Researcher: The site on this archaeal HEPN domain protein is mostly helical, with greasy side chains set among charges of both signs. How does a nanobody cover the first while accommodating the second?

The target sequence is MAEGKIEVLLRVADVNLARAEKRFQADEYDSAVFHASLAVESAANALILELGGVEAKDHRALSGLAAVLRRVKPELLMEGKYVQLIERGREIQREVVYARYPLKVGGKWVTPMEYYTREKTRKIIDDAKFVVGGIKAYFM

The starting nanobody is QVQLQESGGGLVQPGGSLRLSCAASGSISRFYAIGWYRQPPGKQREWVATIFRDGDTKYADSVKGRFAISRDNAKNTVYLQMNDLKPEDTAVYYCNAVNRDENSWGQGTQVTVSS

This is the structural model for those sequences.
């Protein structure tokens, strides 16, 4: 039995949430953030496809989802849940840059491992669970 | 959390007009979207209209061409101009404002369209 693309994307989102938690428990915070970003991207693209849109590229799936919802289901942007999940997801997608590359903080260059604290990473993973869970609720 | 207060409801004949106001206790310019829902008697709450931060507007099909949403940022107020009112527009109208951290609702104002 062939699984459809939307179902695969939702499963990929779940797998990446599990991997994010696994990396977090191993104190691998930059990797945990990377997987959280992949999870929200996959879930957002699943909903984009369900609404008749085109998958977003280059870590912009949450902005793509916002645009599609505004065009075809603008009422969902009024319930706060979708605005909140989109905005939290967009923040997570911006974090993927910091998970891969050194960045300058307060005039000092830091590695991704130095940038991500346990507390910051916990918040990012919890936000990713909120985003993926909220998107999956559309399909129930 | 912002406080929202609707006003301007009442009894009106079919074909008449009403203007609803949603006054906010603070700045409305920070919200991603502000708009209106309505709950007809014995029915589920349904979306009516939205104004987004950038000024774009969207409407439910049932009200397109008859209702117009607008805002006045200086007065922290959002308006719903309702024209050509029909009995099926009878409902409690609720204002809603949303951003990243807030999802605020007013208490509602009754609109009754009856001969």
């Amino acid at each position: 039995m062939a699984e459809g693309k939307i179902e695969v994307l939702l499963r990929v989102a779940d797998v990446n949430l599990a991997r994010a938690e696994k990396r977090f428990q191993a104190d691998e915070y930059d990797s945990a953030v990377f997987h959280a970003s992949l999870a929200v991207e996959s879930a957002a693209n699943a909903l984009i496809l369900e609404l008749g849109g085109v998958e977003a590229k280059d870590h912009r799936a949450l902005s793509g989802l916002a645009a599609v919802l505004r065009r075809v289901k603008p009422e969902l942007l009024m319930e706060g849940k979708y605005v909140q999940l989109i905005e939290r997801g967009r923040e997570i997608q911006r974090e993927v840059v910091y998970a891969r590359y050194p960045l300058k903080v307060g005039g000092k260059w830091v590695t991704p491992m130095e940038y991500y604290t346990r507390e910051k990473t916990r918040k990012i993973i919890d936000d990713a669970k909120f985003v993926v869970g909220g998107i999956k609720a559309y399909f129930m | 959390q912002v406080q929202l207060q609707e006003s301007g409801g009442g009894l009106v004949q079919p074909g008449g007009s009403l203007r609803l106001s949603c006054a906010a206790s603070g700045s409305i310019s920070r919200f991603y979207a502000i708009g209106w829902y309505r709950q007809p008697p014995g029915k589920q709450r349904e979306w009516v209209a939205t104004i987004f931060r950038d000024g774009d507007t969207k409407y439910a099909d049932s009200v397109k061409g008859r209702f117009a949403i607008s805002r006045d940022n200086a007065k922290n107020t959002v308006y719903l101009q309702m024209n050509d009112l029909k009995p099926e527009d009878t409902a409690v109208y609720y204002c809603n404002a949303v951003n990243r951290d807030e999802n605020s609702w007013g208490q509602g104002t009754q609109v009754t369209v009856s001969s």

Modeller: Every structure and outcome here is computed, not measured. Numbering is sequential along each chain, with no antibody scheme. Mutations are always in the binder, and each round is compared with the current lead, initially the starting design.

Researcher: Classify arginine in place of Gly35 in CDR1, with isoleucine in place of Val98 in CDR3: affinity-enhancing, affinity-reducing or neutral?

Modeller: Strongly affinity-reducing, by prediction, with no reliable pose. Gly35 grazes the target's Met78, and Val98 rests against Met78 and Val83. Added bulk may crowd the methionine, though either mutation could be responsible.

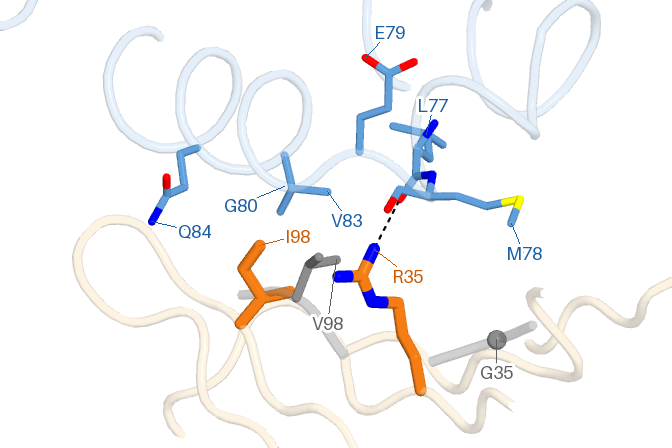
Arg35 and Ile98 near target Met78 and Val83, with old side chains gray, new ones orange and target residues blue. Each close-up shows one of several predicted models, with close polar atoms joined by dashes; the discussion ignores those that don't recur across predictions.

Researcher: Categorise isoleucine in place of Asn103 in CDR3.

Modeller: Affinity-enhancing in the prediction, so it becomes the current lead. Both side chains only skim the target's Glu79 and Gly80. Elsewhere, binder Ala33 now packs against target Met78, and binder Asn96 trades packing there for a hydrogen bond to its backbone. The benefit may be indirect.

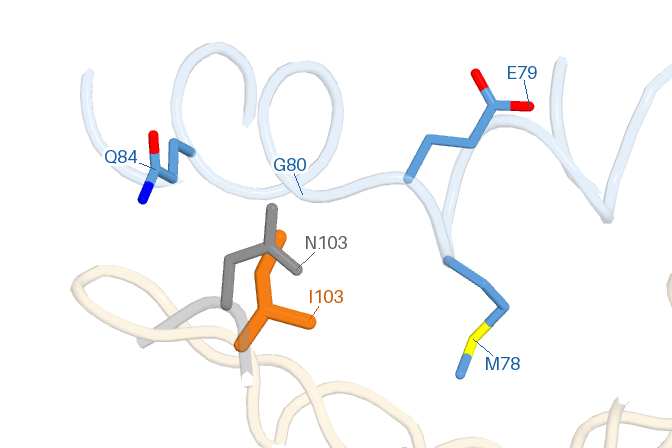
Isoleucine in place of Asn103, near target Glu79 and Gly80.

Researcher: With glutamine in place of Phe52 in CDR2 and glutamate in place of Asp101 in CDR3, is the binder a weaker or stronger partner?

Modeller: Much weaker, the prediction suggests, and no dependable complex emerges. Phe52 lies against the target's Arg70 and Leu77, while Asp101 hardly reaches Gln84. Losing the ring's nonpolar face is the likelier cause.

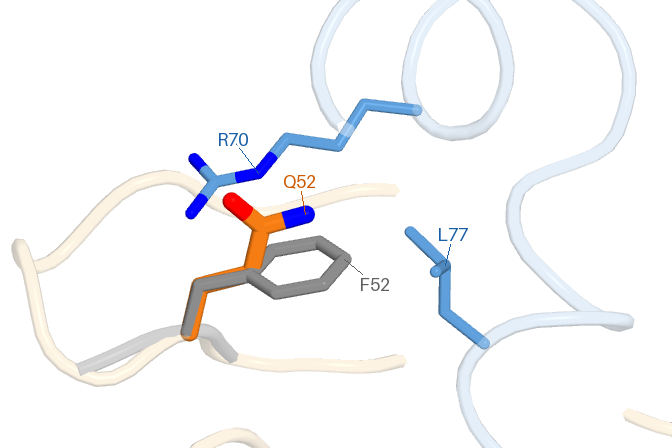
Glutamine in place of Phe52, overlaid on the earlier pose, with target Arg70 and Leu77.

Researcher: How would you classify histidine in place of Phe52, with arginine in place of Asp101?

Modeller: As sharply affinity-reducing in the model, with the pose uncertain. Histidine keeps a ring, but a smaller, more polar one that may cover target Leu77 poorly. The charge reversal near target Gln84 could also contribute.

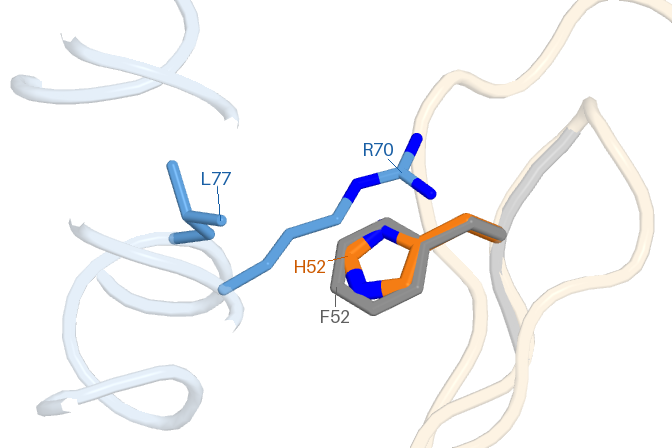
Histidine in place of Phe52, overlaid on the earlier pose, with target Arg70 and Leu77.

Researcher: Categorise asparagine in place of Tyr32 in CDR1, with tyrosine in place of Phe52.

Modeller: Heavily affinity-reducing, as computed, without a trustworthy pose. In the current lead, Tyr32 lies across the target's Leu77, Val83 and Glu87. The variant removes that ring and adds a hydroxyl to the one beside target Arg70; this round cannot separate the effects.

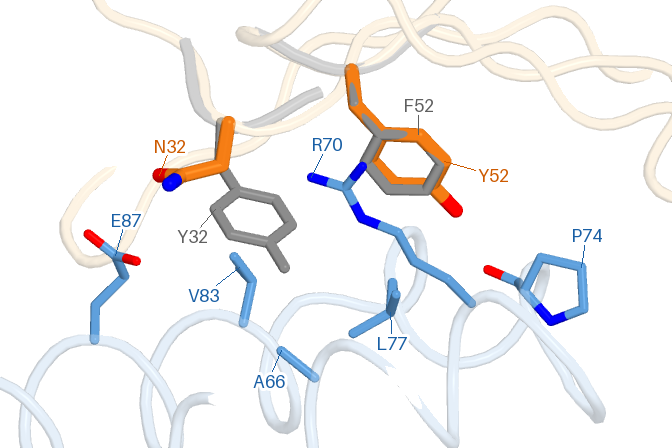
Asn32 and Tyr52, overlaid on the earlier pose, with target Arg70, Leu77, Val83 and Glu87.

Researcher: Does serine in place of both Phe52 and CDR3's Arg100 make a weaker or stronger partner?

Modeller: A far weaker one is predicted, with no settled placement. Arg100 forms a salt bridge with target Glu91, packs against it and Glu87, and makes a backbone hydrogen bond to Gln84. Serine is too short to replace either that salt bridge or Phe52's packing.

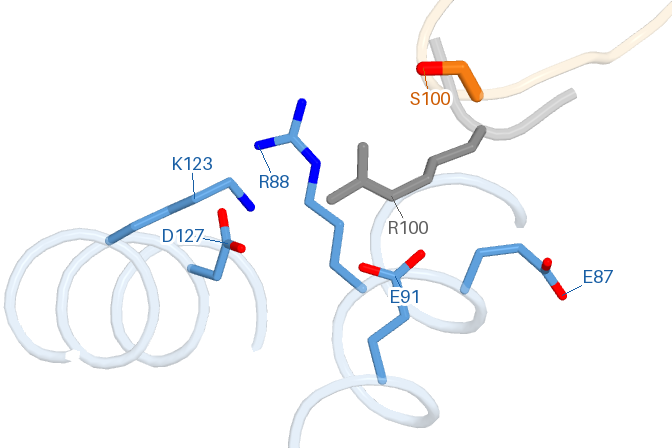
Serine in place of Arg100, overlaid on the earlier pose, with target Glu87, Arg88 and Glu91.

Researcher: Classify lysine in place of Asp54 in CDR2, with threonine in place of Asn99 in CDR3.

Modeller: Strongly affinity-reducing, by prediction, and the pose is unresolved. Asp54 forms a salt bridge with the target's Arg70, which lysine would probably repel. Asn99 only brushes target Val83 and Gln84, although its replacement might affect the loop.

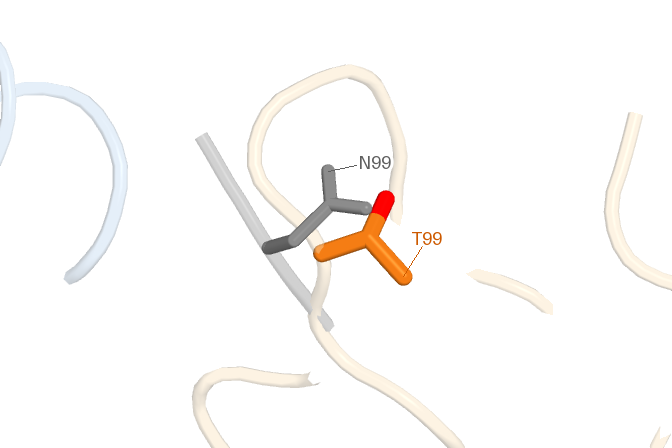
Threonine in place of Asn99, overlaid on the earlier pose, with no target residue close enough to draw.

Researcher: Which category fits arginine in place of Val98, with threonine in place of Ile103?

Modeller: Affinity-reducing, in the model. Valine packs against target Met78; arginine also reaches Gly80 and Val83 and hydrogen-bonds to Met78's backbone. But Thr103 has no lasting contact, binder Ala33 leaves Met78, and binder Asn96 reverts from hydrogen bonding to packing. Burying a charge may cost more than the new contacts repay.

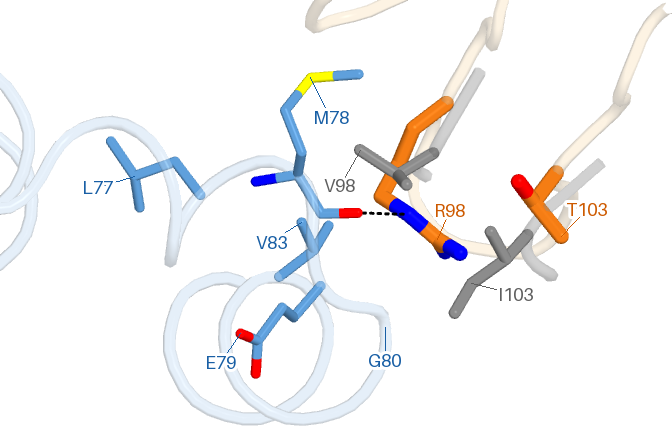
Arg98 and Thr103 near target Met78, Gly80 and Val83.

Researcher: Is the binder weaker or stronger with histidine in place of Arg53 in CDR2 and glutamine in place of Arg100?

Modeller: Weaker, the prediction indicates. Position 53 merely shifts a glancing contact from target Glu87 to Arg70. Gln100 still packs against Glu87 but loses the Glu91 salt bridge and the Gln84 hydrogen bond. Those losses plausibly outweigh a new hydrogen bond from binder Tyr37 to target Glu75's backbone.

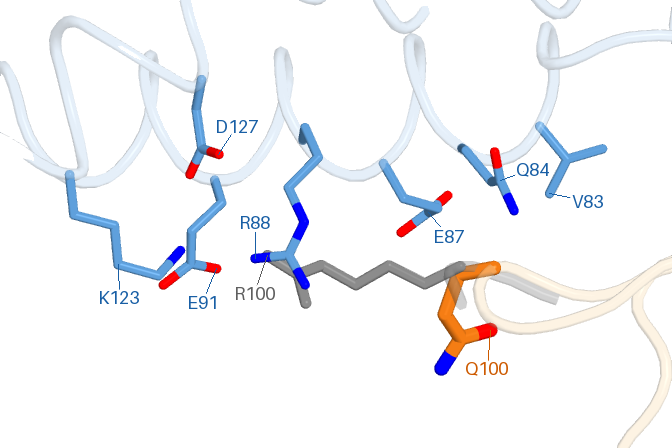
Glutamine in place of Arg100, with target Gln84, Glu87 and Glu91.

Researcher: Classify arginine in place of Tyr32, with phenylalanine in place of Asn96 in CDR3.

Modeller: Severely affinity-reducing, as computed, with no convincing complex. Phenylalanine cannot make Asn96's side-chain hydrogen bonds and may crowd target Met78, whose backbone Asn96 engages. Arginine meanwhile brings charge toward target Leu77 and Val83. Either could explain it.

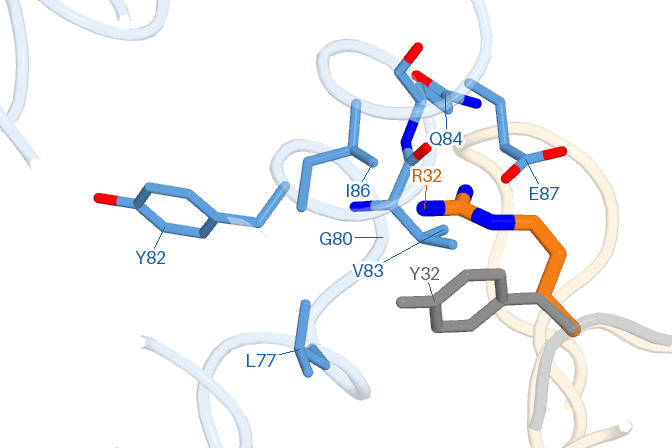
Arginine in place of Tyr32, overlaid on the earlier pose, with target Leu77, Val83 and Glu87.

Researcher: Categorise leucine in place of Ala33 in CDR1.

Modeller: Strongly affinity-reducing in the prediction, leaving the pose in doubt. Alanine's methyl already sits against target Met78. With only one mutation involved, the natural inference is that leucine does not fit.

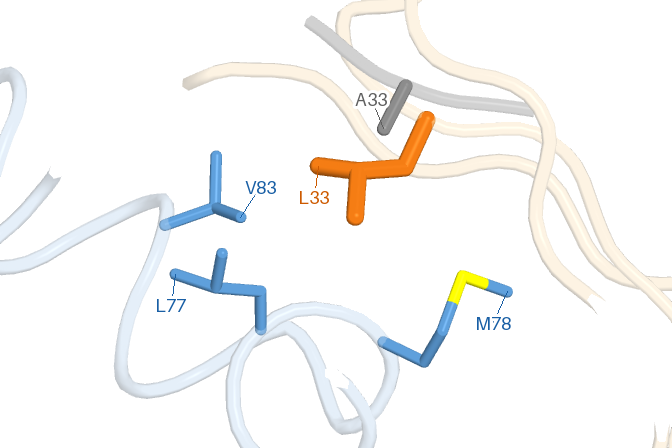
Leucine in place of Ala33, with target Leu77, Met78 and Val83.

Researcher: Weaker or stronger with aspartate in place of Tyr32 and tyrosine in place of Arg53?

Modeller: Predicted to be much weaker, with no reliable arrangement. Aspartate replaces Tyr32's packing with a negative charge near target Glu87, just as the positive Arg53, which grazes that glutamate, disappears. Repulsion is a reasonable guess.

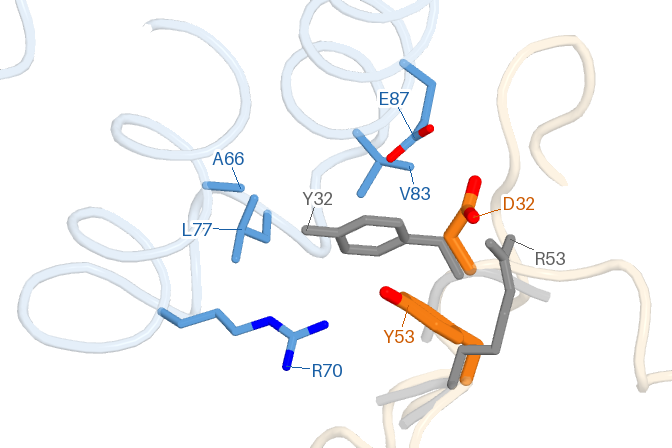
Asp32 and Tyr53 near target Arg70, Val83 and Glu87.

Researcher: Classify arginine in place of Lys58 in CDR2, with glutamate in place of Arg100.

Modeller: Affinity-reducing, in the model. Arg58 keeps lysine's packing against target Pro74 and swaps packing on Arg70 for a hydrogen bond to its backbone. Glu100 retains the Gln84 hydrogen bond and escapes arginine's like-charge pairing with target Arg88 and Lys123. However, it loses the Glu91 salt bridge and presses against negative Glu87, probably a poor exchange.

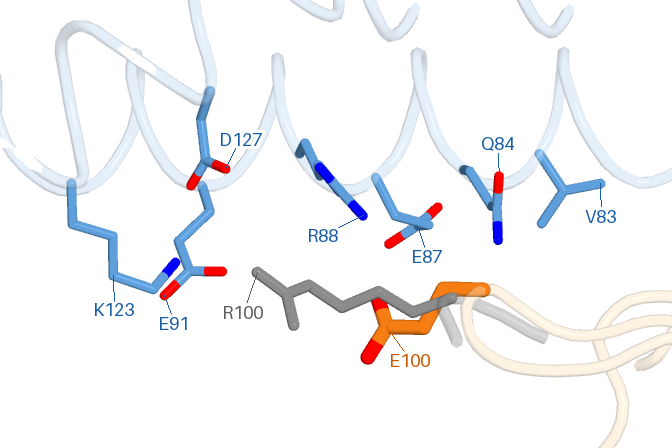
Glutamate in place of Arg100, with target Glu87, Arg88, Glu91 and Lys123.

Researcher: Categorise alanine in place of Gly35.

Modeller: Affinity-reducing, by prediction. The methyl turns a faint touch on target Met78 into real packing, but binder Asn96 loses its hydrogen bond to that residue's backbone. Even this small addition may nudge the methionine out of position.

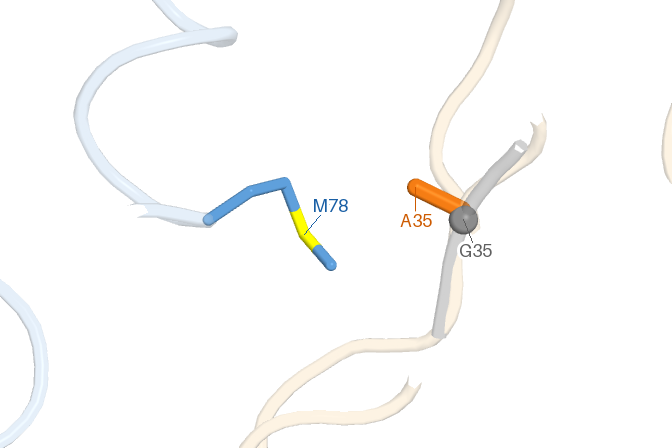
Alanine in place of Gly35, beside target Met78.

Researcher: Is the partner weaker or stronger with asparagine in place of Tyr32 and serine in place of Asn96?

Modeller: Stronger, the prediction says, and this becomes the current lead. Asn32 gives up tyrosine's contact with target Leu77, keeps Val83 and hydrogen-bonds to Glu87. Ser96 loses the backbone hydrogen bond and only grazes target Met78, while binder Ala33 stops packing there. The bond to Glu87 may help, but neither mutation is tested alone. Asn32's tolerance here also casts suspicion on Tyr52 in the earlier pairing.

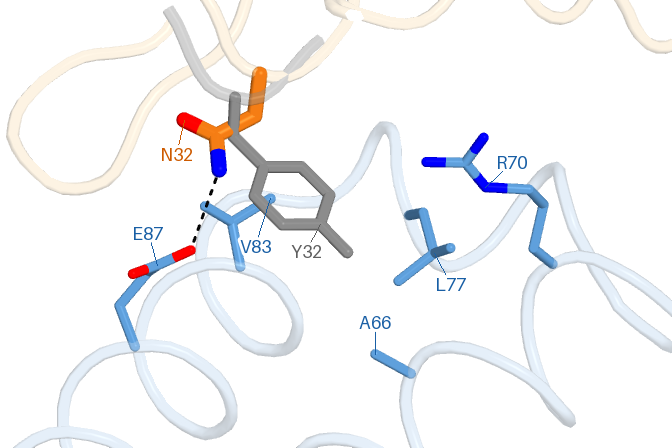
Asparagine in place of Tyr32, with target Leu77, Val83 and Glu87.

Researcher: Classify glutamate in place of Asp56 in CDR2, with valine in place of Ile103.

Modeller: Affinity-enhancing, as computed, so both are kept. Glu56 preserves aspartate's salt bridge with target Arg70 but no longer packs against it. Position 103's light touch moves from target Met78 to Gly80. These contacts don't explain the gain.

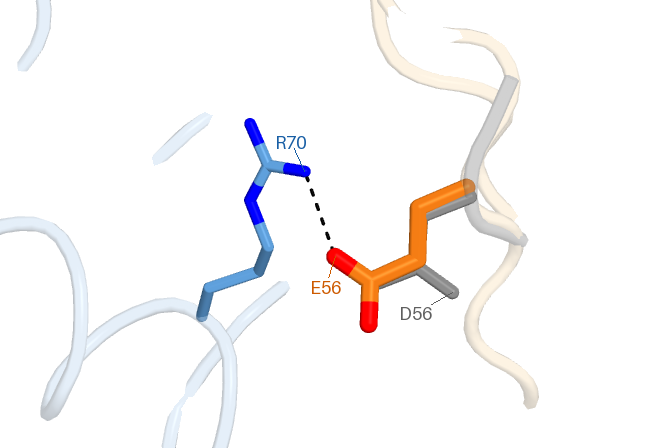
Glutamate in place of Asp56, beside target Arg70.

Researcher: Which design comes out best overall?

Modeller: That one, carrying Asn32, Glu56, Ser96 and Val103. It is predicted to be far better than the start, with a confidently modelled interface.

Its sequence is QVQLQESGGGLVQPGGSLRLSCAASGSISRFNAIGWYRQPPGKQREWVATIFRDGETKYADSVKGRFAISRDNAKNTVYLQMNDLKPEDTAVYYCSAVNRDEVSWGQGTQVTVSS

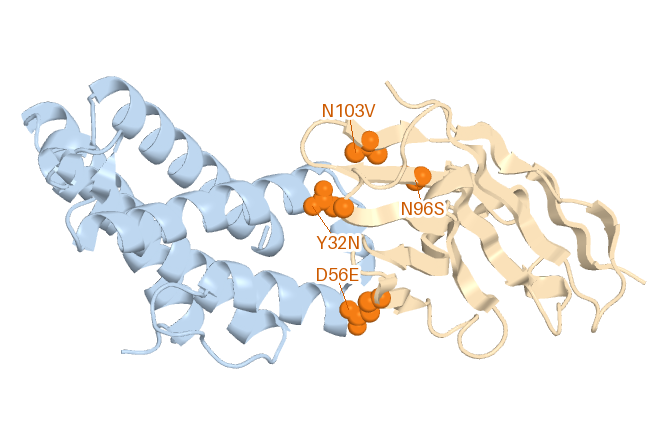
The final complex, with the target pale blue, the binder pale orange and side chains that differ from the start as orange spheres.

Researcher: What does this target want from a binder?

Modeller: The predictions favor a snug nonpolar surround for target Met78, supplied by binder Tyr37, Thr50 and Val98, with Ala33 and Gly35 kept small. The binder's Trp47 covers target Pro74 and Glu75, Lys58 lies against Arg70 and Pro74, and Phe52 against Arg70 and Leu77. Every variant replacing Phe52 fares far worse, though each carries a second mutation.

Around that core, they favor complementary polar groups: acids at binder positions 54 and 56 for target Arg70, arginine at 100 for Glu91, and a neutral hydrogen-bond donor at 32 for Glu87, alongside serine at 96. A branched nonpolar residue suits position 103. They argue against extra bulk around Met78, a positive charge at 54 and acids facing Glu87, even where a mutation adds contacts.